Substitutions in a nanobody against a DUF3764 family protein

The target is a DUF3764 family protein from an Ignavibacteriota bacterium, possibly a single domain of it: MITIVFSHGVKDFTEWKKVYDANAEHRAKAGVNVTGLYQSVDDPNMVTIIGNVPSVEDFNNFNSDPELISEMQKAGVTGIPEVKILNKVE

The starting binder is a nanobody, numbered sequentially along its chain: DVQLQASGGGSVQAGGSLRLSCVASQNSFSLLTMGWYRQVPGSQRERVALIMFAYAEYAGSVEGRFTISRDNAKNSIYLQMNNLKPEDSAVYYCRAERGRAYWGQGTQVTVSS

This is the structural model for those sequences.
Amino acid sequence: MITIVFSHGVKDFTEWKKVYDANAEHRAKAGVNVTGLYQSVDDPNMVTIIGNVPSVEDFNNFNSDPELISEMQKAGVTGIPEVKILNKVE
Amino acid sequence: DVQLQASGGGSVQAGGSLRLSCVASQNSFSLLTMGWYRQVPGSQRERVALIMFAYAEYAGSVEGRFTISRDNAKNSIYLQMNNLKPEDSAVYYCRAERGRAYWGQGTQVTVSS
Repeated sequence: MITIVFSHGVKDFTEWKKVYDANAEHRAKAGVNVTGLYQSVDDPNMVTIIGNVPSVEDFNNFNSDPELISEMQKAGVTGIPEVKILNKVE
Repeated sequence: DVQLQASGGGSVQAGGSLRLSCVASQNSFSLLTMGWYRQVPGSQRERVALIMFAYAEYAGSVEGRFTISRDNAKNSIYLQMNNLKPEDSAVYYCRAERGRAYWGQGTQVTVSS
């Protein structure tokens, strides 16, 4: 079980959030467990997702899913993400 | 350490196409931020394209003409370069980032008018 901190920009948070909510079952089937969703205090269109996945490989497979890629492009994700992949210590 | 091997350079007439390939030696390839950079003599390397997972970013000068792609099964990224211009002539370098930057050897692209 590993922790992911995943940050990216979006064109419009409200529209992105609709797509994010619509993909909840897809995340669950992939073993992705979101523990928090955040906006930057300085920019509501800079989004950070914190969650857990079973393994690095499961995380990579989820992010390589063509359906997810298509949905995120439609949702207005901008640029490449910043990602931290973490082992929990305590 | 990540070791990178770039290939696919060559000479082509303006308007032509080339496809560059870069193979990484690392099994956790899909965790890497990968990209292509280019350099002409006397200049600094400039970013051409970046890819992280399936998300890509391009320099404005190549957007619409170049496409970066990723094949995690082959530990490879590619740069499809269409509608090439003499200004695209440069040495192209593959770059990976995993805590620090790693560079492949350059591959020469020459576009004649």

All structures and binding outcomes here are computed predictions, not measurements.

Candidate 1. The binder's Leu31, in CDR1, rests against the target's Val56 and Ile85. What does Leu31→Pro do to target engagement? Result: Probably weaker engagement. The variant cannot be placed on the target with confidence, so its contacts are unknown. Proline restricts the backbone and lacks an amide hydrogen, which may disturb the loop's shape.

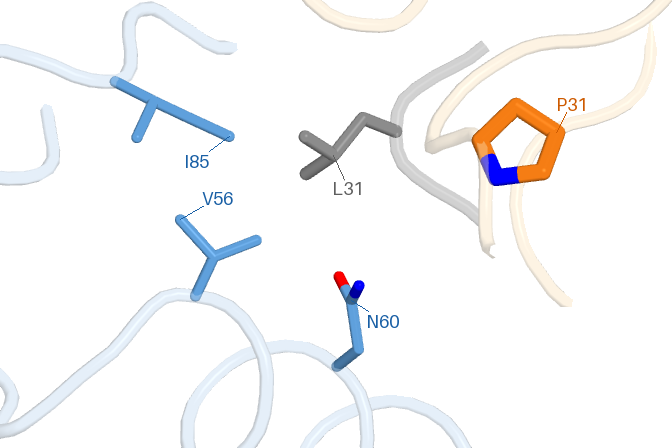
Leu31→Pro beside the target's Val56, Asn60 and Ile85, with the old side chain gray, the new one orange and target residues blue. The close-ups each come from a single predicted structure, whose polar contacts are dashed; the text goes by what most predictions agree on, which may be fewer bonds.

Candidate 2. The binder's Ser30, also in CDR1, hydrogen-bonds to Asn60 on a target helix. Is Ser30→Glu beneficial, detrimental or neutral? Result: Neutral, by prediction. Glutamate keeps that bond and lies against Asn60, while a hydrogen bond from the binder's framework Asn72 to the target's Ser64 disappears. A longer polar side chain seems to serve as well as serine.

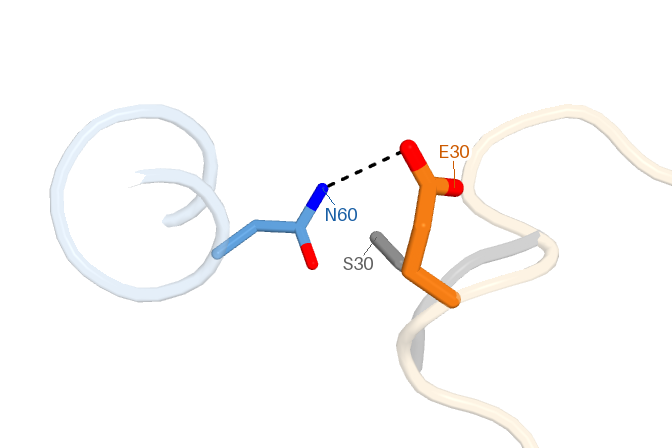
Ser30→Glu with the target's Asn60.

Candidate 3. The binder's Thr33, in CDR1, only grazes Ile80 in a target loop. What would you expect from Thr33→Arg? Result: Expect roughly unchanged binding. Arginine settles against Ile80 and the binder's Leu31 reaches the target's Asn60, but the framework bond to Ser64 is lost. The gains may be too small to matter, or offset by that loss.

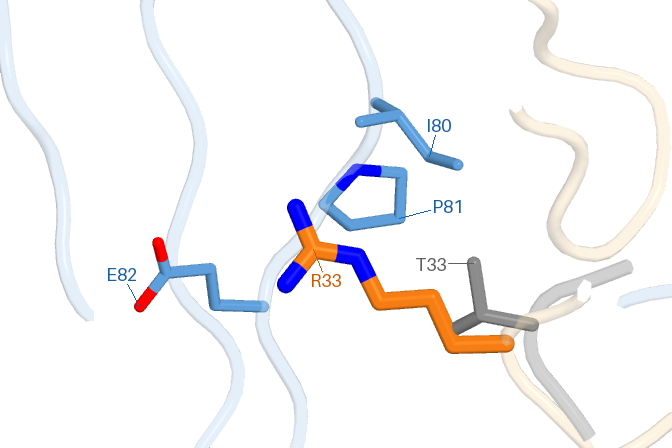
Thr33→Arg near the target's Ile80, Pro81 and Glu82.

Candidate 4. Ser30→Asp replaces the binder's serine that hydrogen-bonds to the target's Asn60. Would this variant bind better or worse than the running best? Result: Neither; predicted binding is about the same. Aspartate touches Asn60 without a hydrogen bond, and the framework bond to Ser64 also goes. Neither bond appears essential while a polar residue stays beside Asn60.

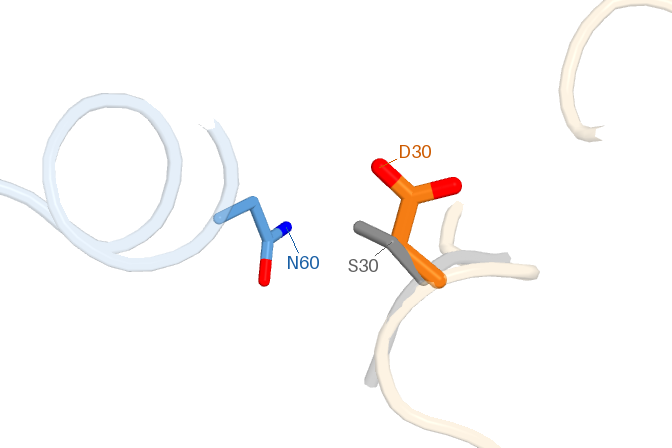
Ser30→Asp with the target's Asn60.

Candidate 5. The binder's Tyr55, in CDR2, lies against the target's Met72, Val77, Ile80 and Pro81. What happens to binding with Tyr55→Gly? Result: Predicted binding decreases sharply. No reliable bound arrangement emerges. Glycine has no side chain to cover this nonpolar patch between helix and loop, so the substitution probably removes a main anchor.

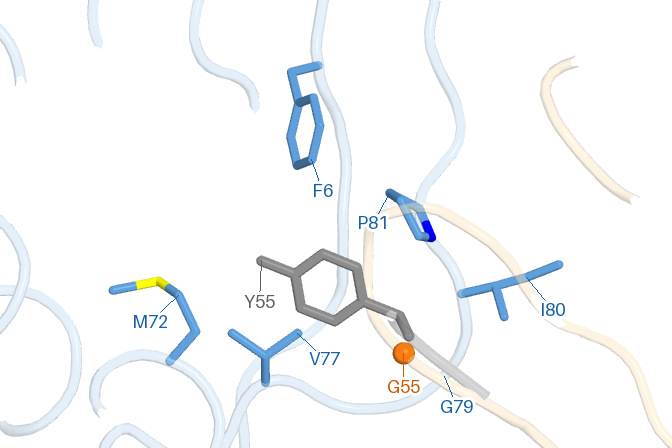
Tyr55→Gly, laid onto the earlier design's pose, among the target's Met72, Val77, Ile80 and Pro81.

Candidate 6. The binder's Glu57, in CDR2, touches the target's loop at Gly79 and Ile80. Does Glu57→Gln make a better or a worse binder? Result: Neither; it stays comparable in the model. Glutamine retains only Ile80. The binder's Phe53 and Tyr55 lose the target's Phe6 and Val77, respectively, and the framework bond to Ser64 goes. The negative charge seems dispensable, as suits a position with no charged partner.

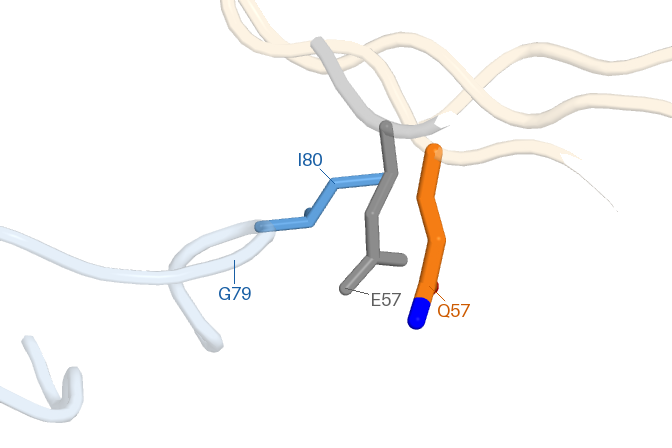
Glu57→Gln beside the target's Gly79 and Ile80.

Candidate 7. Leu31→Ser puts a small polar group where the binder's leucine meets the target's Val56 and Ile85. How does engagement respond? Result: Probably no change in engagement. Serine merely brushes the target's Val56, Asn60 and Ile85, and the contacts with Phe6, Val77 and Ser64 lapse as in the previous candidate. Leucine's bulk looks optional, which suggests that proline's trouble lies in the backbone.

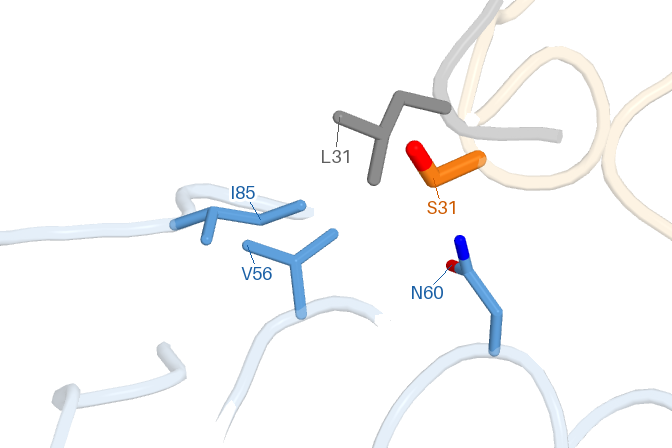
Leu31→Ser near the target's Val56, Asn60 and Ile85.

Candidate 8. Tyr55→Ile removes the binder's aromatic ring from the target's Met72, Val77, Ile80 and Pro81. Which label fits: beneficial, detrimental or neutral? Result: Neutral, as modelled. Isoleucine gives up Met72 but covers the target's Val77, Gly79, Ile80 and Pro81. The binder's Ser30 and Leu31 engage the target's Asn60 more fully, while its Phe53 leaves the target's Phe59. Unlike glycine, isoleucine presumably supplies enough nonpolar surface to hold the loop.

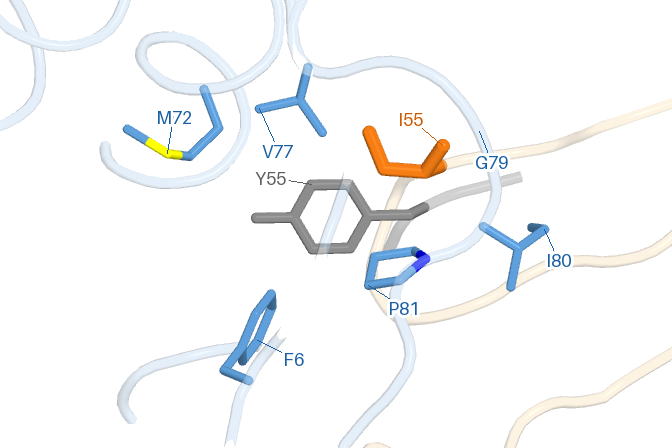
Tyr55→Ile among the target's Met72, Val77, Gly79, Ile80 and Pro81.

Candidate 9. The binder's Phe53, in CDR2, sits against the target's strand residue Phe6 and helix residues Phe59 and Asn63. What would you expect if Phe53→Leu were applied? Result: Expect about the same binding. Leucine keeps the same partners, though the framework bond to Ser64 is lost. A branched hydrophobic side chain can apparently stand in for the ring.

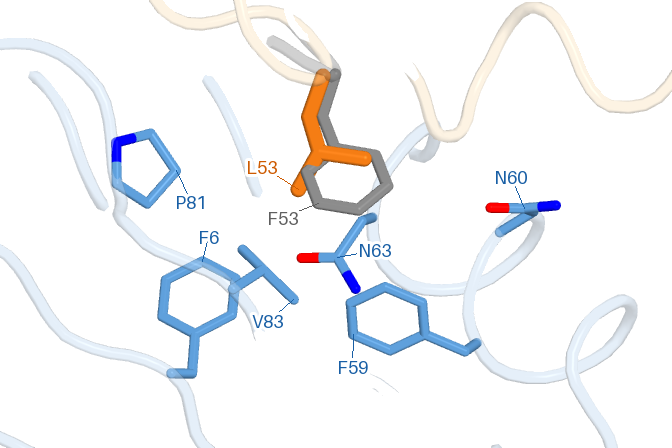
Phe53→Leu beside the target's Phe6, Phe59 and Asn63.

Candidate 10. Phe53→Asn brings a polar amide to the binder position facing the target's Phe6, Phe59 and Asn63. Is it better or worse than the running best? Result: Neither; computed binding is similar. Asparagine leaves both rings, hydrogen-bonds to the backbone of Asn63 and touches the target's Ile69. The binder's Leu31 gains the target's Asn60 and Asn63, and its Tyr55 gains Gln73, while its Ala54 and Asn72 lose their partners. The new contacts may compensate for the lost hydrophobic ones.

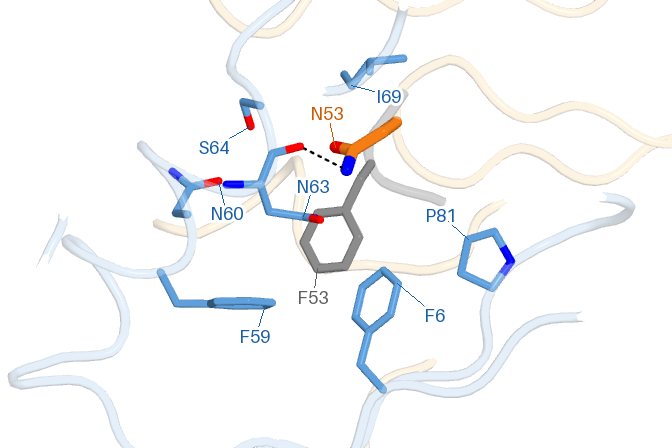
Phe53→Asn near the target's Phe6, Phe59, Asn63 and Ile69.

Candidate 11. The binder's Ala54, in CDR2, presses its methyl group against Ile69 on a target helix. What happens to binding with Ala54→Gly? Result: Predicted binding increases greatly, and Gly54 is carried forward in the running best. Glycine only skims the target's Ile69 and Gln73, but the binder's Tyr55 now contacts both; the framework bond to Ser64 is lost. Removing the methyl may make room, or free the backbone, for tyrosine to seat against the helix.

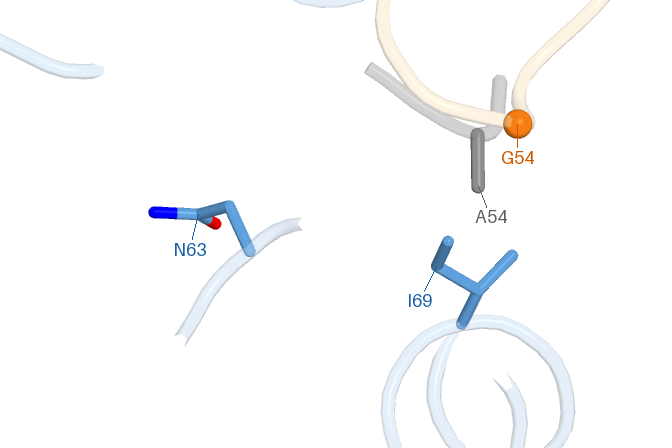
Ala54→Gly near the target's Asn63 and Ile69.

Candidate 12. The binder's Met52, in CDR2, nestles against the target's Ile80, Pro81 and Val83. Does Met52→Phe give a better or a worse binder? Result: A much worse binder, by prediction. Phenylalanine keeps those partners. The binder's Gly54 backbone gains a hydrogen bond to the target's Gln73 and its Glu57 reaches Ile80, while its Leu31 loses Ile85. These contacts do not explain so large a drop; a rigid ring may fit less well than flexible methionine.

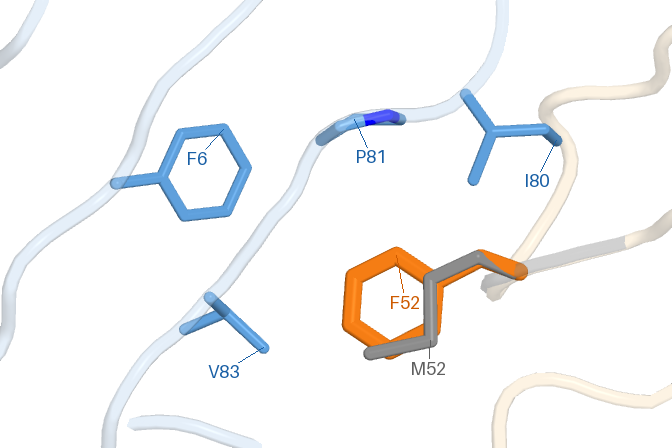
Met52→Phe beside the target's Ile80, Pro81 and Val83.

Candidate 13. In the running best, the binder's Glu57 touches only the target's Gly79. What is the consequence of Glu57→Asp for engagement? Result: Probably no change. The shorter acid still reaches Gly79. Taken with the glutamine variant, this suggests that neither exact length nor charge matters much here.

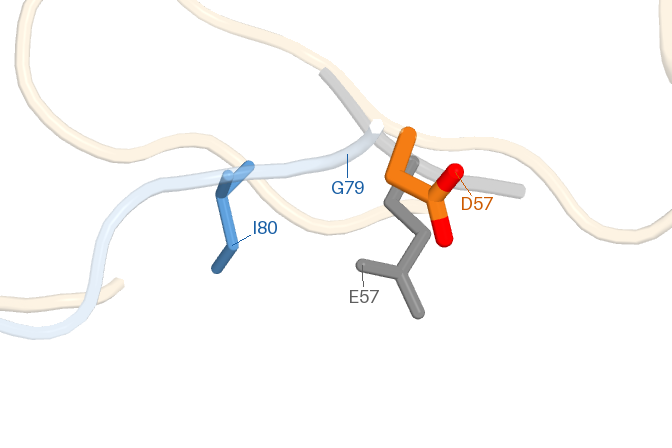
Glu57→Asp near the target's Gly79 and Ile80.

Candidate 14. The binder's Phe53 now leans on the target's Phe59 and Asn63. Is Phe53→Met beneficial, detrimental or neutral? Result: Detrimental, in the model. Methionine keeps Asn63 but trades Phe59 for the target's Phe6, and the binder's Glu57 picks up the target's Ile80. Leucine keeps Phe59 and asparagine adds a hydrogen bond; methionine may suffer from doing neither, although those two were tried without Gly54.

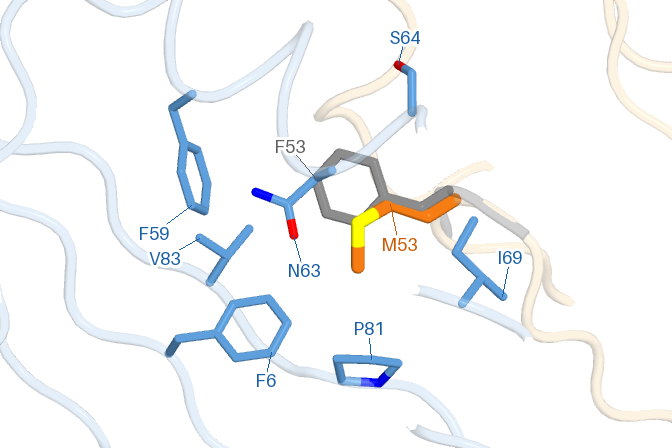
Phe53→Met among the target's Phe6, Phe59 and Asn63.

Candidate 15. The binder's Tyr55 now spans the target's Ile69, Met72, Gln73, Val77, Ile80 and Pro81. What would you expect from Tyr55→Trp? Result: Expect much weaker binding. Tryptophan loses Ile69 and holds the rest, while the binder's Glu57 gains the target's Ile80. The double ring may be too bulky for a site that accepts tyrosine or isoleucine.

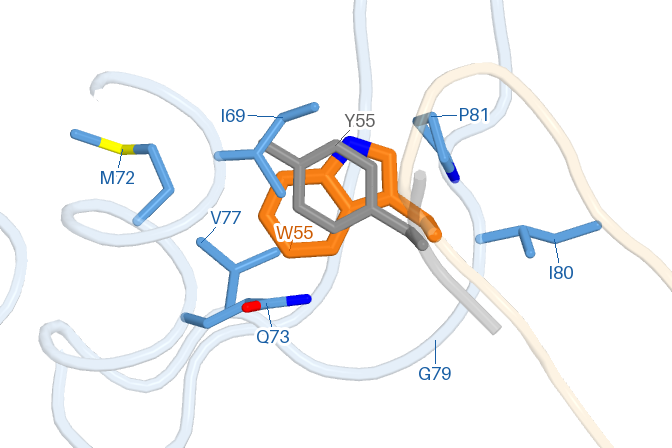
Tyr55→Trp among the target's Ile69, Met72, Gln73, Val77, Ile80 and Pro81.

Candidate 16. Ser30→Ile swaps the binder's hydrogen-bond partner for the target's Asn60 for a branched hydrocarbon. Would it bind better or worse than the running best? Result: Worse; predicted binding drops. Isoleucine finds no lasting contact with the target, although the framework bond to Ser64 returns. Serine, glutamate and aspartate all stay beside Asn60, so the position seems to need a polar side chain.

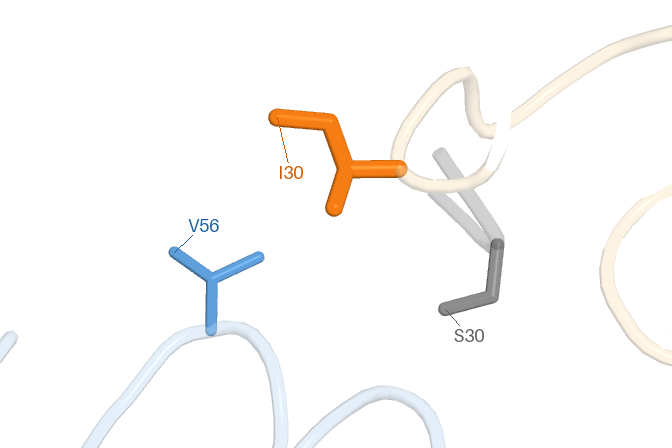
Ser30→Ile, with the old binder laid onto the new pose, near the target's Val56.

Candidate 17. The binder's Leu50, in CDR2, rests on the target's Ile80. What happens to binding with Leu50→Ala? Result: Predicted binding increases, and Ala50 joins Gly54 in the running best. Alanine makes only faint contact with Ile80, so the gain does not come from added contact at this position. A smaller side chain may relieve crowding against the target's loop.

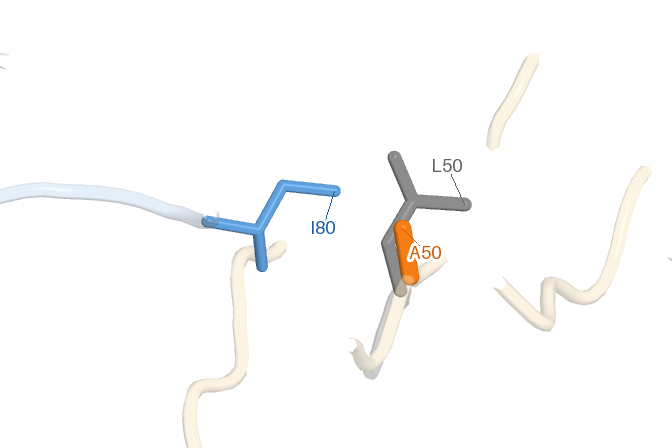
Leu50→Ala beside the target's Ile80.

Candidate 18. With Ala50 in place, the binder's Tyr55 still contacts the target's Ile69, Met72, Gln73, Val77, Ile80 and Pro81. Does Tyr55→Trp make this a better or a worse binder? Result: A worse binder, as computed. This time tryptophan keeps Ile69 and loses Gln73. The binder's Phe53 gains the target's Asn60 and Val83, while its Leu31 loses Phe59 and Asn60. In both settings the larger ring gives up part of the helix, consistent with a limit on size.

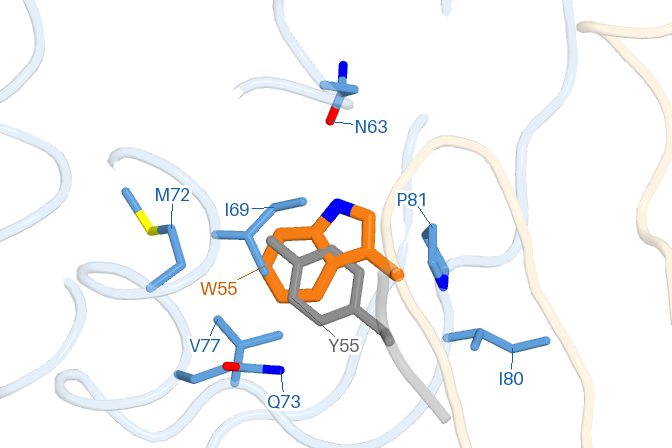
Tyr55→Trp among the target's Ile69, Met72, Gln73, Val77, Ile80 and Pro81.

Candidate 19. In the same running best, the binder's Phe53 meets the target's Phe59 and Asn63. What does Phe53→Met do to engagement here? Result: Probably much weaker engagement. Methionine again keeps Asn63 and exchanges Phe59 for the target's Phe6. Losing the ring contact without a compensating hydrogen bond is a plausible cause, though it does not explain why the penalty is larger here.

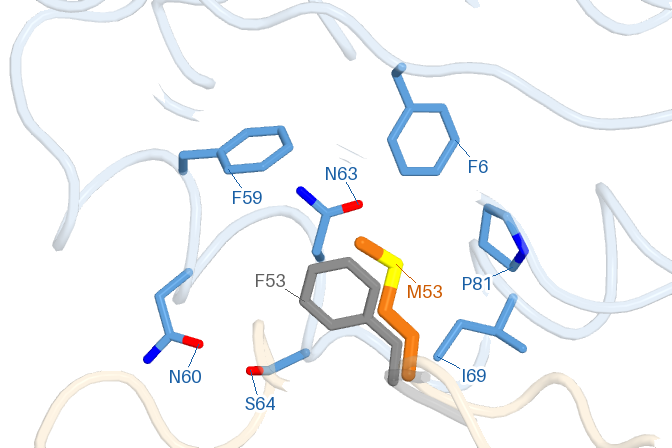
Phe53→Met near the target's Phe6, Phe59 and Asn63.

The overall best design carries Leu50→Ala and Ala54→Gly. It is predicted to bind far better than the starting nanobody, with moderate confidence in the modelled interface. Its sequence is: DVQLQASGGGSVQAGGSLRLSCVASQNSFSLLTMGWYRQVPGSQRERVAAIMFGYAEYAGSVEGRFTISRDNAKNSIYLQMNNLKPEDSAVYYCRAERGRAYWGQGTQVTVSS

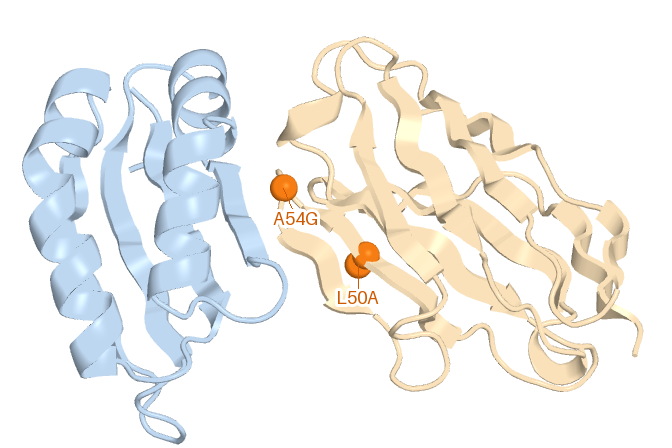
The whole final complex, with the target pale blue, the binder pale orange and the side chains that differ from the start as orange spheres.

The predictions favor a binder whose CDR2 carries the interface. Binder position 55 needs a substantial nonpolar surface: tyrosine bridges the target's helical Ile69, Met72 and Gln73 and its loop residues Val77, Ile80 and Pro81, and isoleucine is comparable in the starting design. Methionine suits binder position 52, against the target's Pro81 and Val83. Phenylalanine suits position 53, against the target's Phe59 and Asn63, with leucine and asparagine tolerated in the starting design. Around these anchors, small residues are favored: alanine at 50 and glycine at 54.

In CDR1, the predictions favor a polar residue at binder position 30, facing the target's Asn60. Positions 31, 33 and 57 look more forgiving, and the framework bond to the target's Ser64 appears dispensable. The binder residues to avoid, on these predictions, are isoleucine at 30, proline at 31, phenylalanine at 52, methionine at 53, and glycine or tryptophan at 55.